User: The target is a SAM-dependent methyltransferase from Legionellaceae: MKLNDYSFKAKEYAIADNGGTTHVAFKNIPALINKHASGKKTLDYGCGTGCSTLFLAETGLDVEGVDICPHMLQEASNHTDIPLTLIQSAQLPYDNNCFNIVFSSFVLFEIGSKAEMIDVFNEIYRVLAPGGVFISITGTEELYKKKWLTMDVDFPENKNLKSGDIAKVLLSDVNVLVYDYYWTHEDYLEVINKTHFMHVETMRPLGDKNDGYAWIDEEKYPPYVIYILKKGFTAYPAQTGNKPKSGCFVC

The starting design is a 68-residue minibinder: MKKIKLKTKKGEELEAIIPKGYKPESPSFLIIYKNEDGIEFGKAINRKNLELTDKTEEELKKIAKELR

Predicted complex (target, then binder):
Amino acid sequence: MKLNDYSFKAKEYAIADNGGTTHVAFKNIPALINKHASGKKTLDYGCGTGCSTLFLAETGLDVEGVDICPHMLQEASNHTDIPLTLIQSAQLPYDNNCFNIVFSSFVLFEIGSKAEMIDVFNEIYRVLAPGGVFISITGTEELYKKKWLTMDVDFPENKNLKSGDIAKVLLSDVNVLVYDYYWTHEDYLEVINKTHFMHVETMRPLGDKNDGYAWIDEEKYPPYVIYILKKGFTAYPAQTGNKPKSGCFVC
Amino acid sequence: MKKIKLKTKKGEELEAIIPKGYKPESPSFLIIYKNEDGIEFGKAINRKNLELTDKTEEELKKIAKELR
């Protein structure tokens, strides 16, 4: 089952990704990178239309993006020369220990099972260099319950959500409906604990009156959670399957 | 979406993914590659770097119309 149909709305998704409530999370990313990163070589996992990829490049990182959706990458490639690669889920065409940073924003709630999420995390772990960091932005439980500047979530579908349910979100600036799998903090911890990542930080940022936005609930409730996961200096074997040659796949 | 063969003026044959809604004037293609371990992936390649044959360009217009 496809959760979202991106075939007609890639431009609208690019507009929706360009600020508003998402700023609550992104405003913290440069400081987290400075605190945790050991180098600049960066993969943007699930780059979509490239907004997060451009953001990362503007902070001075050496970034490239991957996504499973050809429509999103086609739209992104219209706007940037940053390297973009179409992949299948959890199949990265890179060698082991290739990146200092893997970043993922708004991808985890599009994954419909914990088993698939573990596969994604293990592949991210494989391509990270020892001492590398995985930074992930995803939705909180509050995301589907409160009033947000650029999203409307007041739908019957969002009442009494349980793990694995499908939540409904209107991107109000562009009038586009999107759907997320609902996962709790405990669900994400369960996934993390089944990987070799060290969980070093969890942040639930709030909007601030000085952010330049007329926030609604963003100052009182966190719409997003940021997980900071590190690959230690003791590398574990690849899970199974292919072991590409060392070195970043860069063309 | 559709996988197609592209021919360049230099004689190269490439395989591309053409998504639904593709427009013939799009500045890039998703070109399919396979690494040494057999993992298939697509790279976004600027159209100007490919120099497609006129026949390939005409075929792309037909395919884009079919995929709308």

How does it sit?

Reply: The binder's fourth strand pairs with a target strand, Gly42 and Ala44 forming backbone hydrogen bonds with target Leu86 and Leu84. Binder Phe41 rests against target Thr85 and Pro93, while binder Ser26, Pro27, Ser28 and Leu30 meet the target's helical stretch from Pro70 to Asn78. Every structure and outcome here is computed, not measured.

User: Call the best design so far the parent. As a first step, is p.Ile39Leu with p.Ala44Lys an upgrade?

Reply: No, a large predicted downgrade, so neither stays. Ile39 touches target Asn242 in the parent and Ala44 pairs with target Leu84, but the variant cannot be placed reliably. Lysine may crowd the paired strands, though the two swaps cannot be separated.

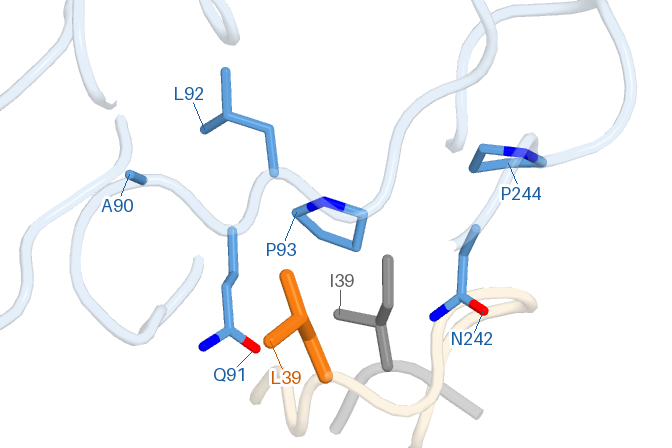
The p.Ile39Leu swap overlaid on the parent's pose, with the old side chain gray, the new one orange, and target residues including Gln91, Leu92 and Asn242 blue. Here and below, any dashes link polar atoms that lie close in one sampled model; the text counts only contacts that most of the models share.

User: Does p.Gly42Ala help or hurt?

Reply: It helps predicted binding and is kept. The backbone bond to target Leu86 survives, and the added methyl nestles against that leucine. Alanine may also steady the strand, being less flexible than glycine.

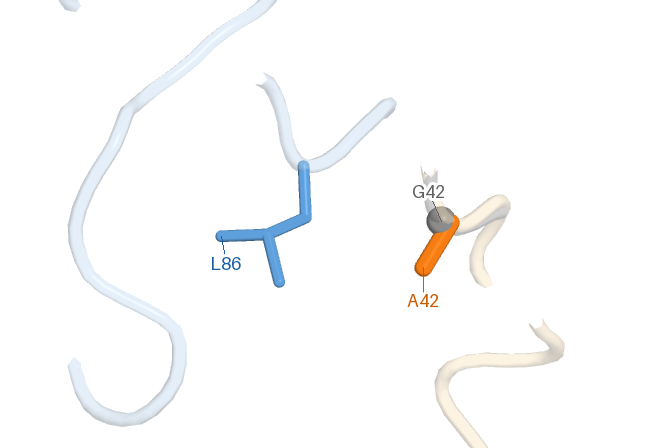
The p.Gly42Ala swap beside target Leu86.

User: Which direction does binding move with p.Ile45Tyr?

Reply: Sharply downward in the prediction, so the parent stands. Ile45, on the fourth strand, has no lasting target contact, and the variant's placement is uncertain. Contacts don't explain this loss.

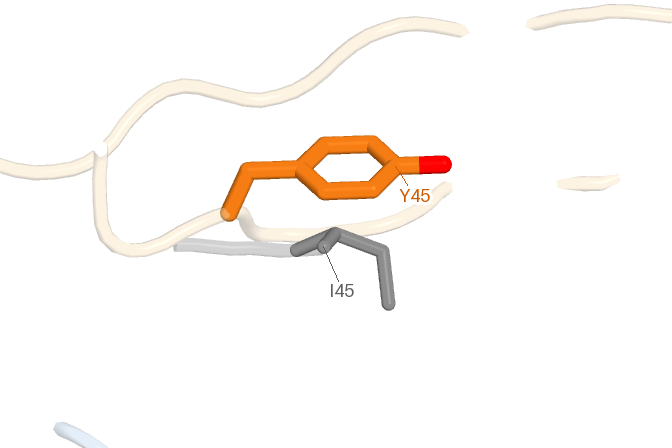
The p.Ile45Tyr swap on the parent's pose, with no target residue near enough to draw.

User: Will p.Lys34Glu with p.Asn46Lys let the binder engage more strongly?

Reply: No, far less strongly as modelled, and the pair is dropped. In the parent, third-strand Lys34 has no stable target partner and fourth-strand Asn46 only grazes target Asp81. The variant has no dependable pose to show which swap matters.

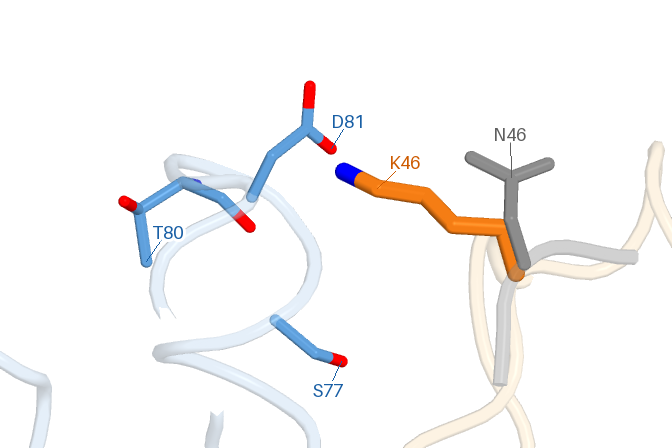
The p.Asn46Lys swap on the parent's pose, near target Ser77, Thr80 and Asp81.

User: Is p.Pro27Arg with p.Phe41Arg an upgrade?

Reply: No, a steep predicted downgrade, and both are discarded. Long, charged side chains replace a loop proline against target Asn78 and a ring against target Thr85 and Pro93. No clear binding mode remains, and losing either contact could be responsible.

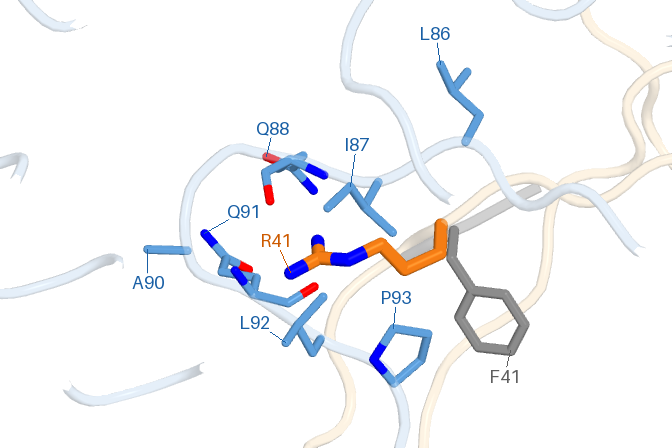
The p.Phe41Arg swap on the parent's pose, near target Leu86, Gln91 and Pro93.

User: Does p.Lys43Thr help or hurt?

Reply: It hurts predicted binding badly, so Lys43 stays. This fourth-strand lysine merely brushes target Leu84 and Thr85, yet the threonine variant has no convincing placement. Such light contacts don't account for that.

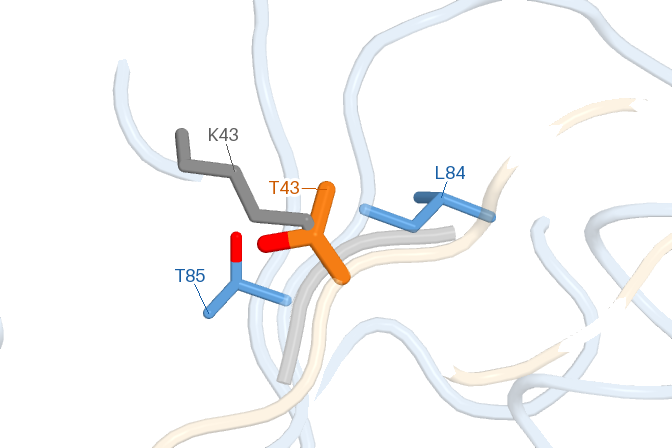
The p.Lys43Thr swap beside target Leu84 and Thr85.

User: Which way does binding move with p.Arg68Gln?

Reply: Nowhere; the prediction stays roughly flat and the parent remains. The binder's end residue loses a faint touch on target Phe8. Contacts from binder Pro19 to target Pro70 and binder Ser26 to target Asn78 also go, at little apparent cost.

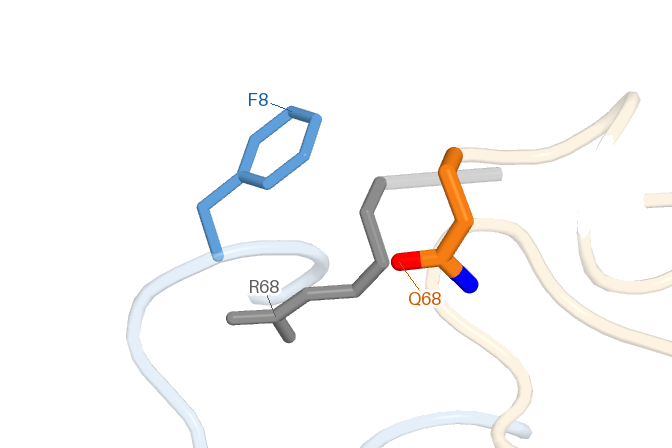
The p.Arg68Gln swap beside target Phe8.

User: Will p.Leu30Lys make the binder engage more strongly?

Reply: No, much less strongly by prediction, so it is rejected. Third-strand Leu30 leans on target Pro70, whereas the lysine variant finds no reliable fit. A charge is probably costly in this nonpolar contact.

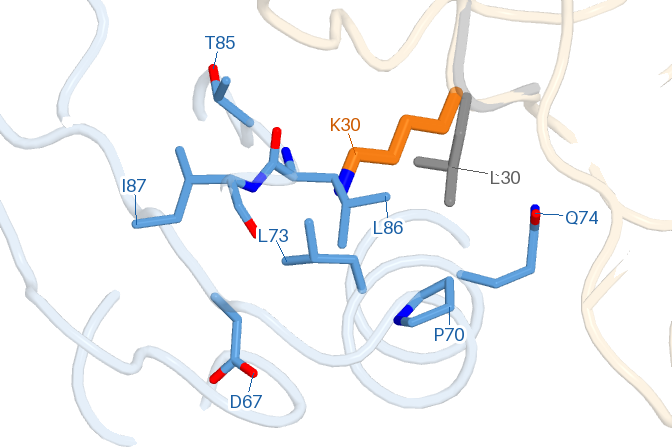
The p.Leu30Lys swap on the parent's pose, near target Pro70, Leu73 and Leu86.

User: Is p.Asn46Lys alone an upgrade?

Reply: Yes, a predicted upgrade, and it joins the parent. Where asparagine hardly reaches target Asp81, lysine lies against it, forms a salt bridge, and hydrogen-bonds to the backbone of target Ser77 and Thr80. Its length and charge seem to outweigh losing the bond from binder Ser26 to target Asn78. This points to p.Lys34Glu as the harmful part of the earlier pair.

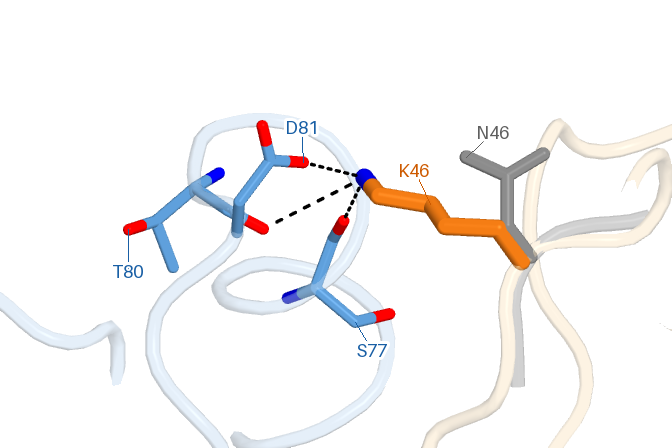
The p.Asn46Lys swap beside target Ser77, Thr80 and Asp81.

User: Does p.Ala44Gln help or hurt?

Reply: It hurts greatly in the model, so alanine stays. Glutamine keeps the backbone bond to target Leu84, but trades alanine's packing there for contact with target Ser77 and a bond to target Leu73's backbone. Although binder Leu30 gains target Leu86, binder Pro27, Ser28 and Lys46 each lose a contact with the helix. The longer side chain may push its neighbours out of place.

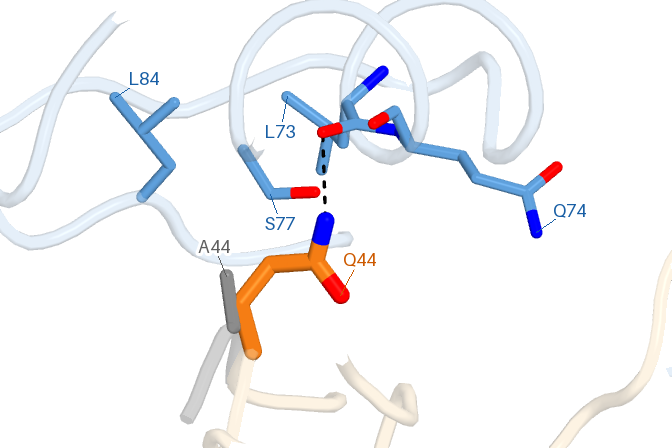
The p.Ala44Gln swap among target Leu73, Gln74, Ser77 and Leu84.

User: Where does binding go with p.Leu30Tyr?

Reply: Far downward, as computed, and the parent is unchanged. Leucine's contact with target Pro70 gives way to an unresolved pose. The ring may be the wrong size or shape for this spot.

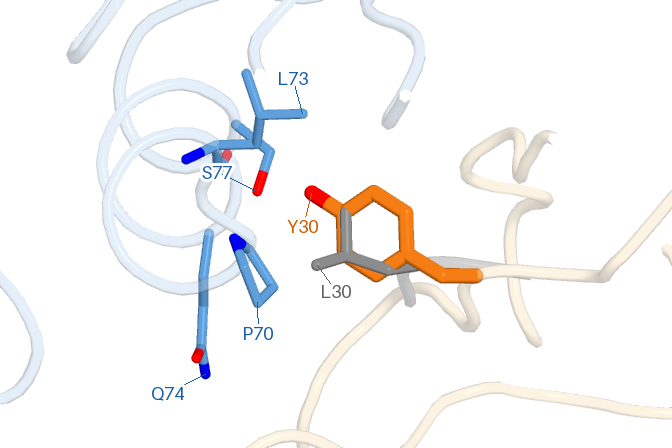
The p.Leu30Tyr swap beside target Pro70, Leu73, Gln74 and Ser77.

User: Will p.Tyr22Phe with p.Asp37Lys let it engage more strongly?

Reply: Yes, more strongly in the prediction, and both loop swaps carry forward. Tyr22 touches target His71 and Gln74 and hydrogen-bonds to target Glu75; phenylalanine keeps only Gln74. Asp37 has no regular partner, while Lys37 sits near target Arg126, a like charge. Elsewhere, binder Lys23 approaches target Lys11, and binder Ser28 gains packing with target Ser77 and a bond to target Asn78. Better seating of Ser28 might offset the repulsions, but neither swap can be credited alone.

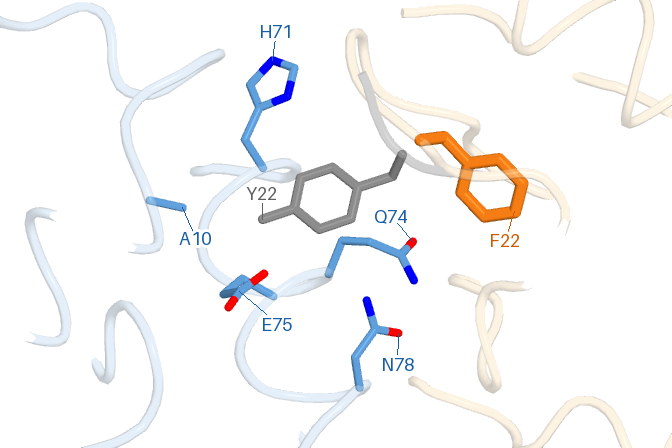
The p.Tyr22Phe swap near target His71, Gln74 and Glu75.

User: Is p.Leu30Ile with p.Ile39Pro an upgrade?

Reply: No, a major predicted downgrade, and neither is kept. The parent's Leu30 now meets target Pro70 and Leu73, and Ile39 skims target Gln91 and Leu92; the variant has no trustworthy pose. Isoleucine's branching could spoil the fit, or proline could disrupt the fourth strand.

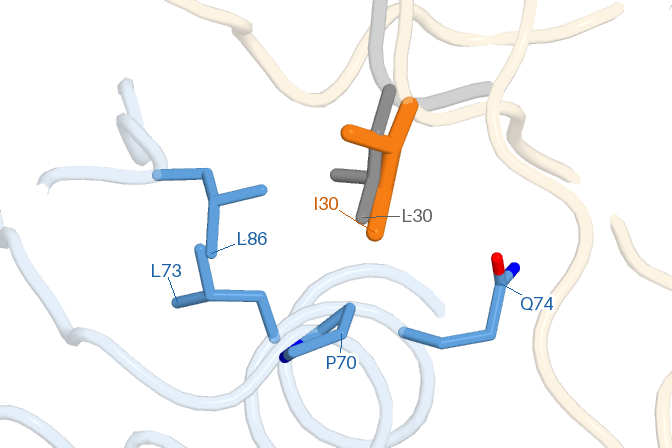
The p.Leu30Ile swap among target Pro70, Leu73, Gln74 and Leu86.

User: Does p.Ile32Ala with p.Ala44Val help or hurt?

Reply: This step hurts modelled binding severely, so the parent holds. Third-strand Ile32 makes no consistent target contact, while Ala44 both pairs with and rests on target Leu84. The variant's position is unclear. Valine may crowd the interface, or trimming Ile32 may loosen the binder's fold.

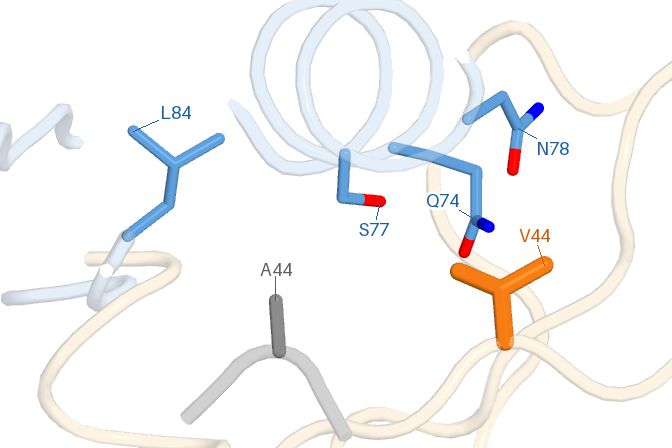
The p.Ala44Val swap on the parent's pose, near target Gln74, Ser77 and Leu84.

User: Which direction does binding take with p.Phe41Leu?

Reply: Steeply downward by prediction, so Phe41 remains. Its ring covers target Thr85 and Pro93, and with leucine no settled complex emerges. Being hydrophobic seems insufficient; the broad, flat face probably matters.

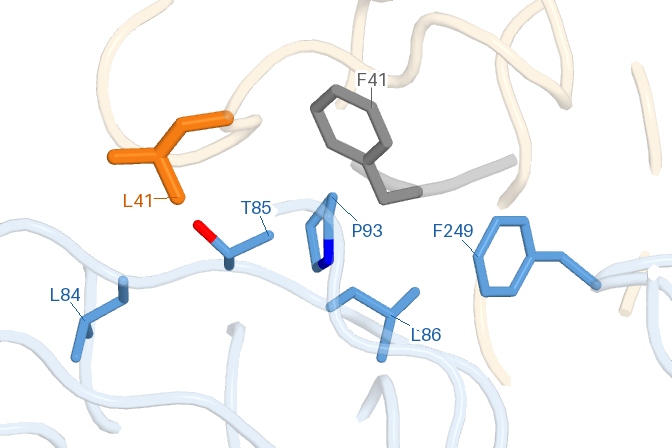
The p.Phe41Leu swap on the parent's pose, near target Thr85, Pro93 and Phe249.

User: Will p.Lys3Ile with p.Ser26Thr let it engage more strongly?

Reply: No, about as strongly in the model, and the parent is retained. First-strand position 3 gives up glancing contacts with target Phe249 and Val250. Threonine, which shares serine's hydroxyl, keeps the bonds to target Gln74 and Asn78. Binder Phe22 gains target His71 and Glu75, while binder Leu30 leaves target Leu73 and binder Lys23 leaves target Lys11, changes that may balance out.

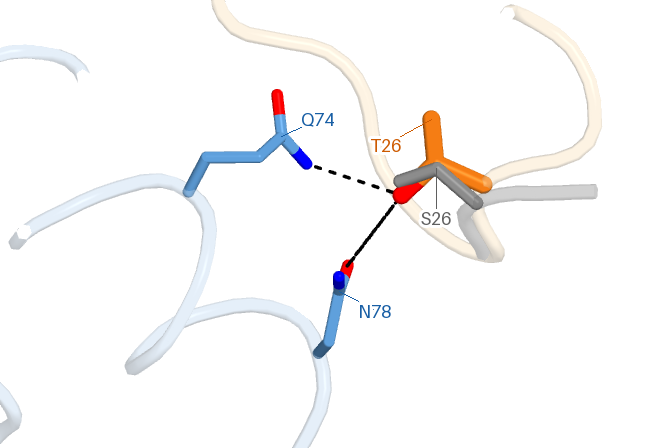
The p.Ser26Thr swap beside target Gln74 and Asn78.

User: Is p.Leu30Tyr with p.Lys37Asn an upgrade?

Reply: No, a large computed downgrade, and both are dropped. Asparagine removes the positive charge near target Arg126, but tyrosine replaces the leucine against target Pro70 and Leu73, and the variant cannot be positioned with confidence. Tyrosine is the likelier cause, given its earlier result alone.

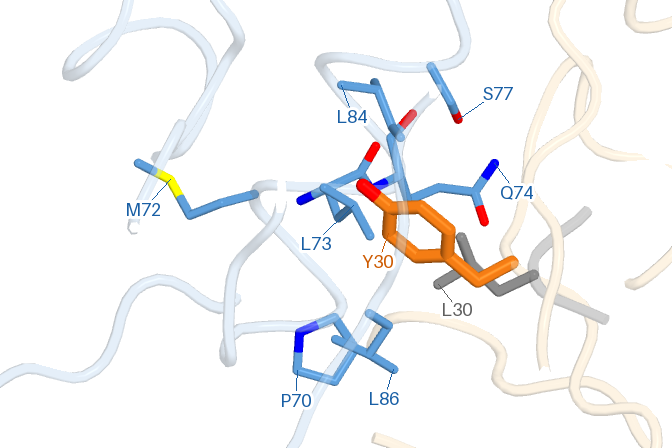
The p.Leu30Tyr swap on the parent's pose, near target Pro70, Leu73 and Leu86.

User: Which design is best overall?

Reply: The one carrying p.Tyr22Phe, p.Asp37Lys, p.Gly42Ala and p.Asn46Lys, predicted to be far better than the start, with a confidently modelled interface: MKKIKLKTKKGEELEAIIPKGFKPESPSFLIIYKNEKGIEFAKAIKRKNLELTDKTEEELKKIAKELR

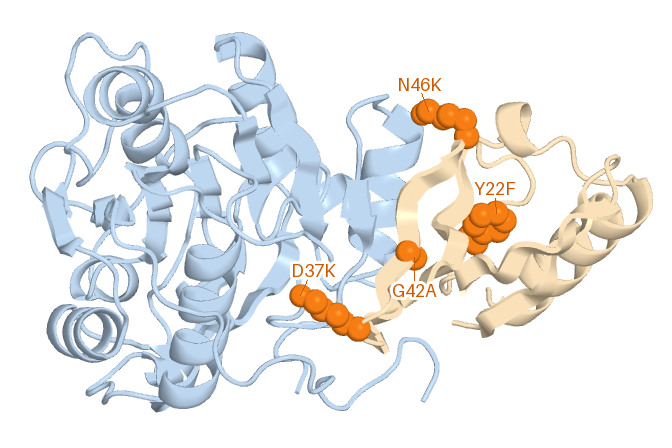
The whole final complex, target pale blue and binder pale orange, with side chains that differ from the start as orange spheres.

User: What does this target want from a binder?

Reply: The predictions favor a strand paired with target Leu84 and Leu86, with small alanines at binder positions 42 and 44, phenylalanine at 41 over target Thr85 and Pro93, and lysine at 46 reaching target Asp81. Along the helix, they favor leucine at binder position 30 against target Pro70 and Leu73, and small hydroxyl side chains at 26 and 28 bonding to target Gln74 and Asn78. Binder Phe22 and Lys37 are supported only as a pair.

They disfavor extra bulk at binder position 44, charge or an aromatic ring at 30, and losing the ring at 41. They also caution against treating binder Lys34, Lys43 and Ile45 as free to change just because these strand residues make little or no target contact.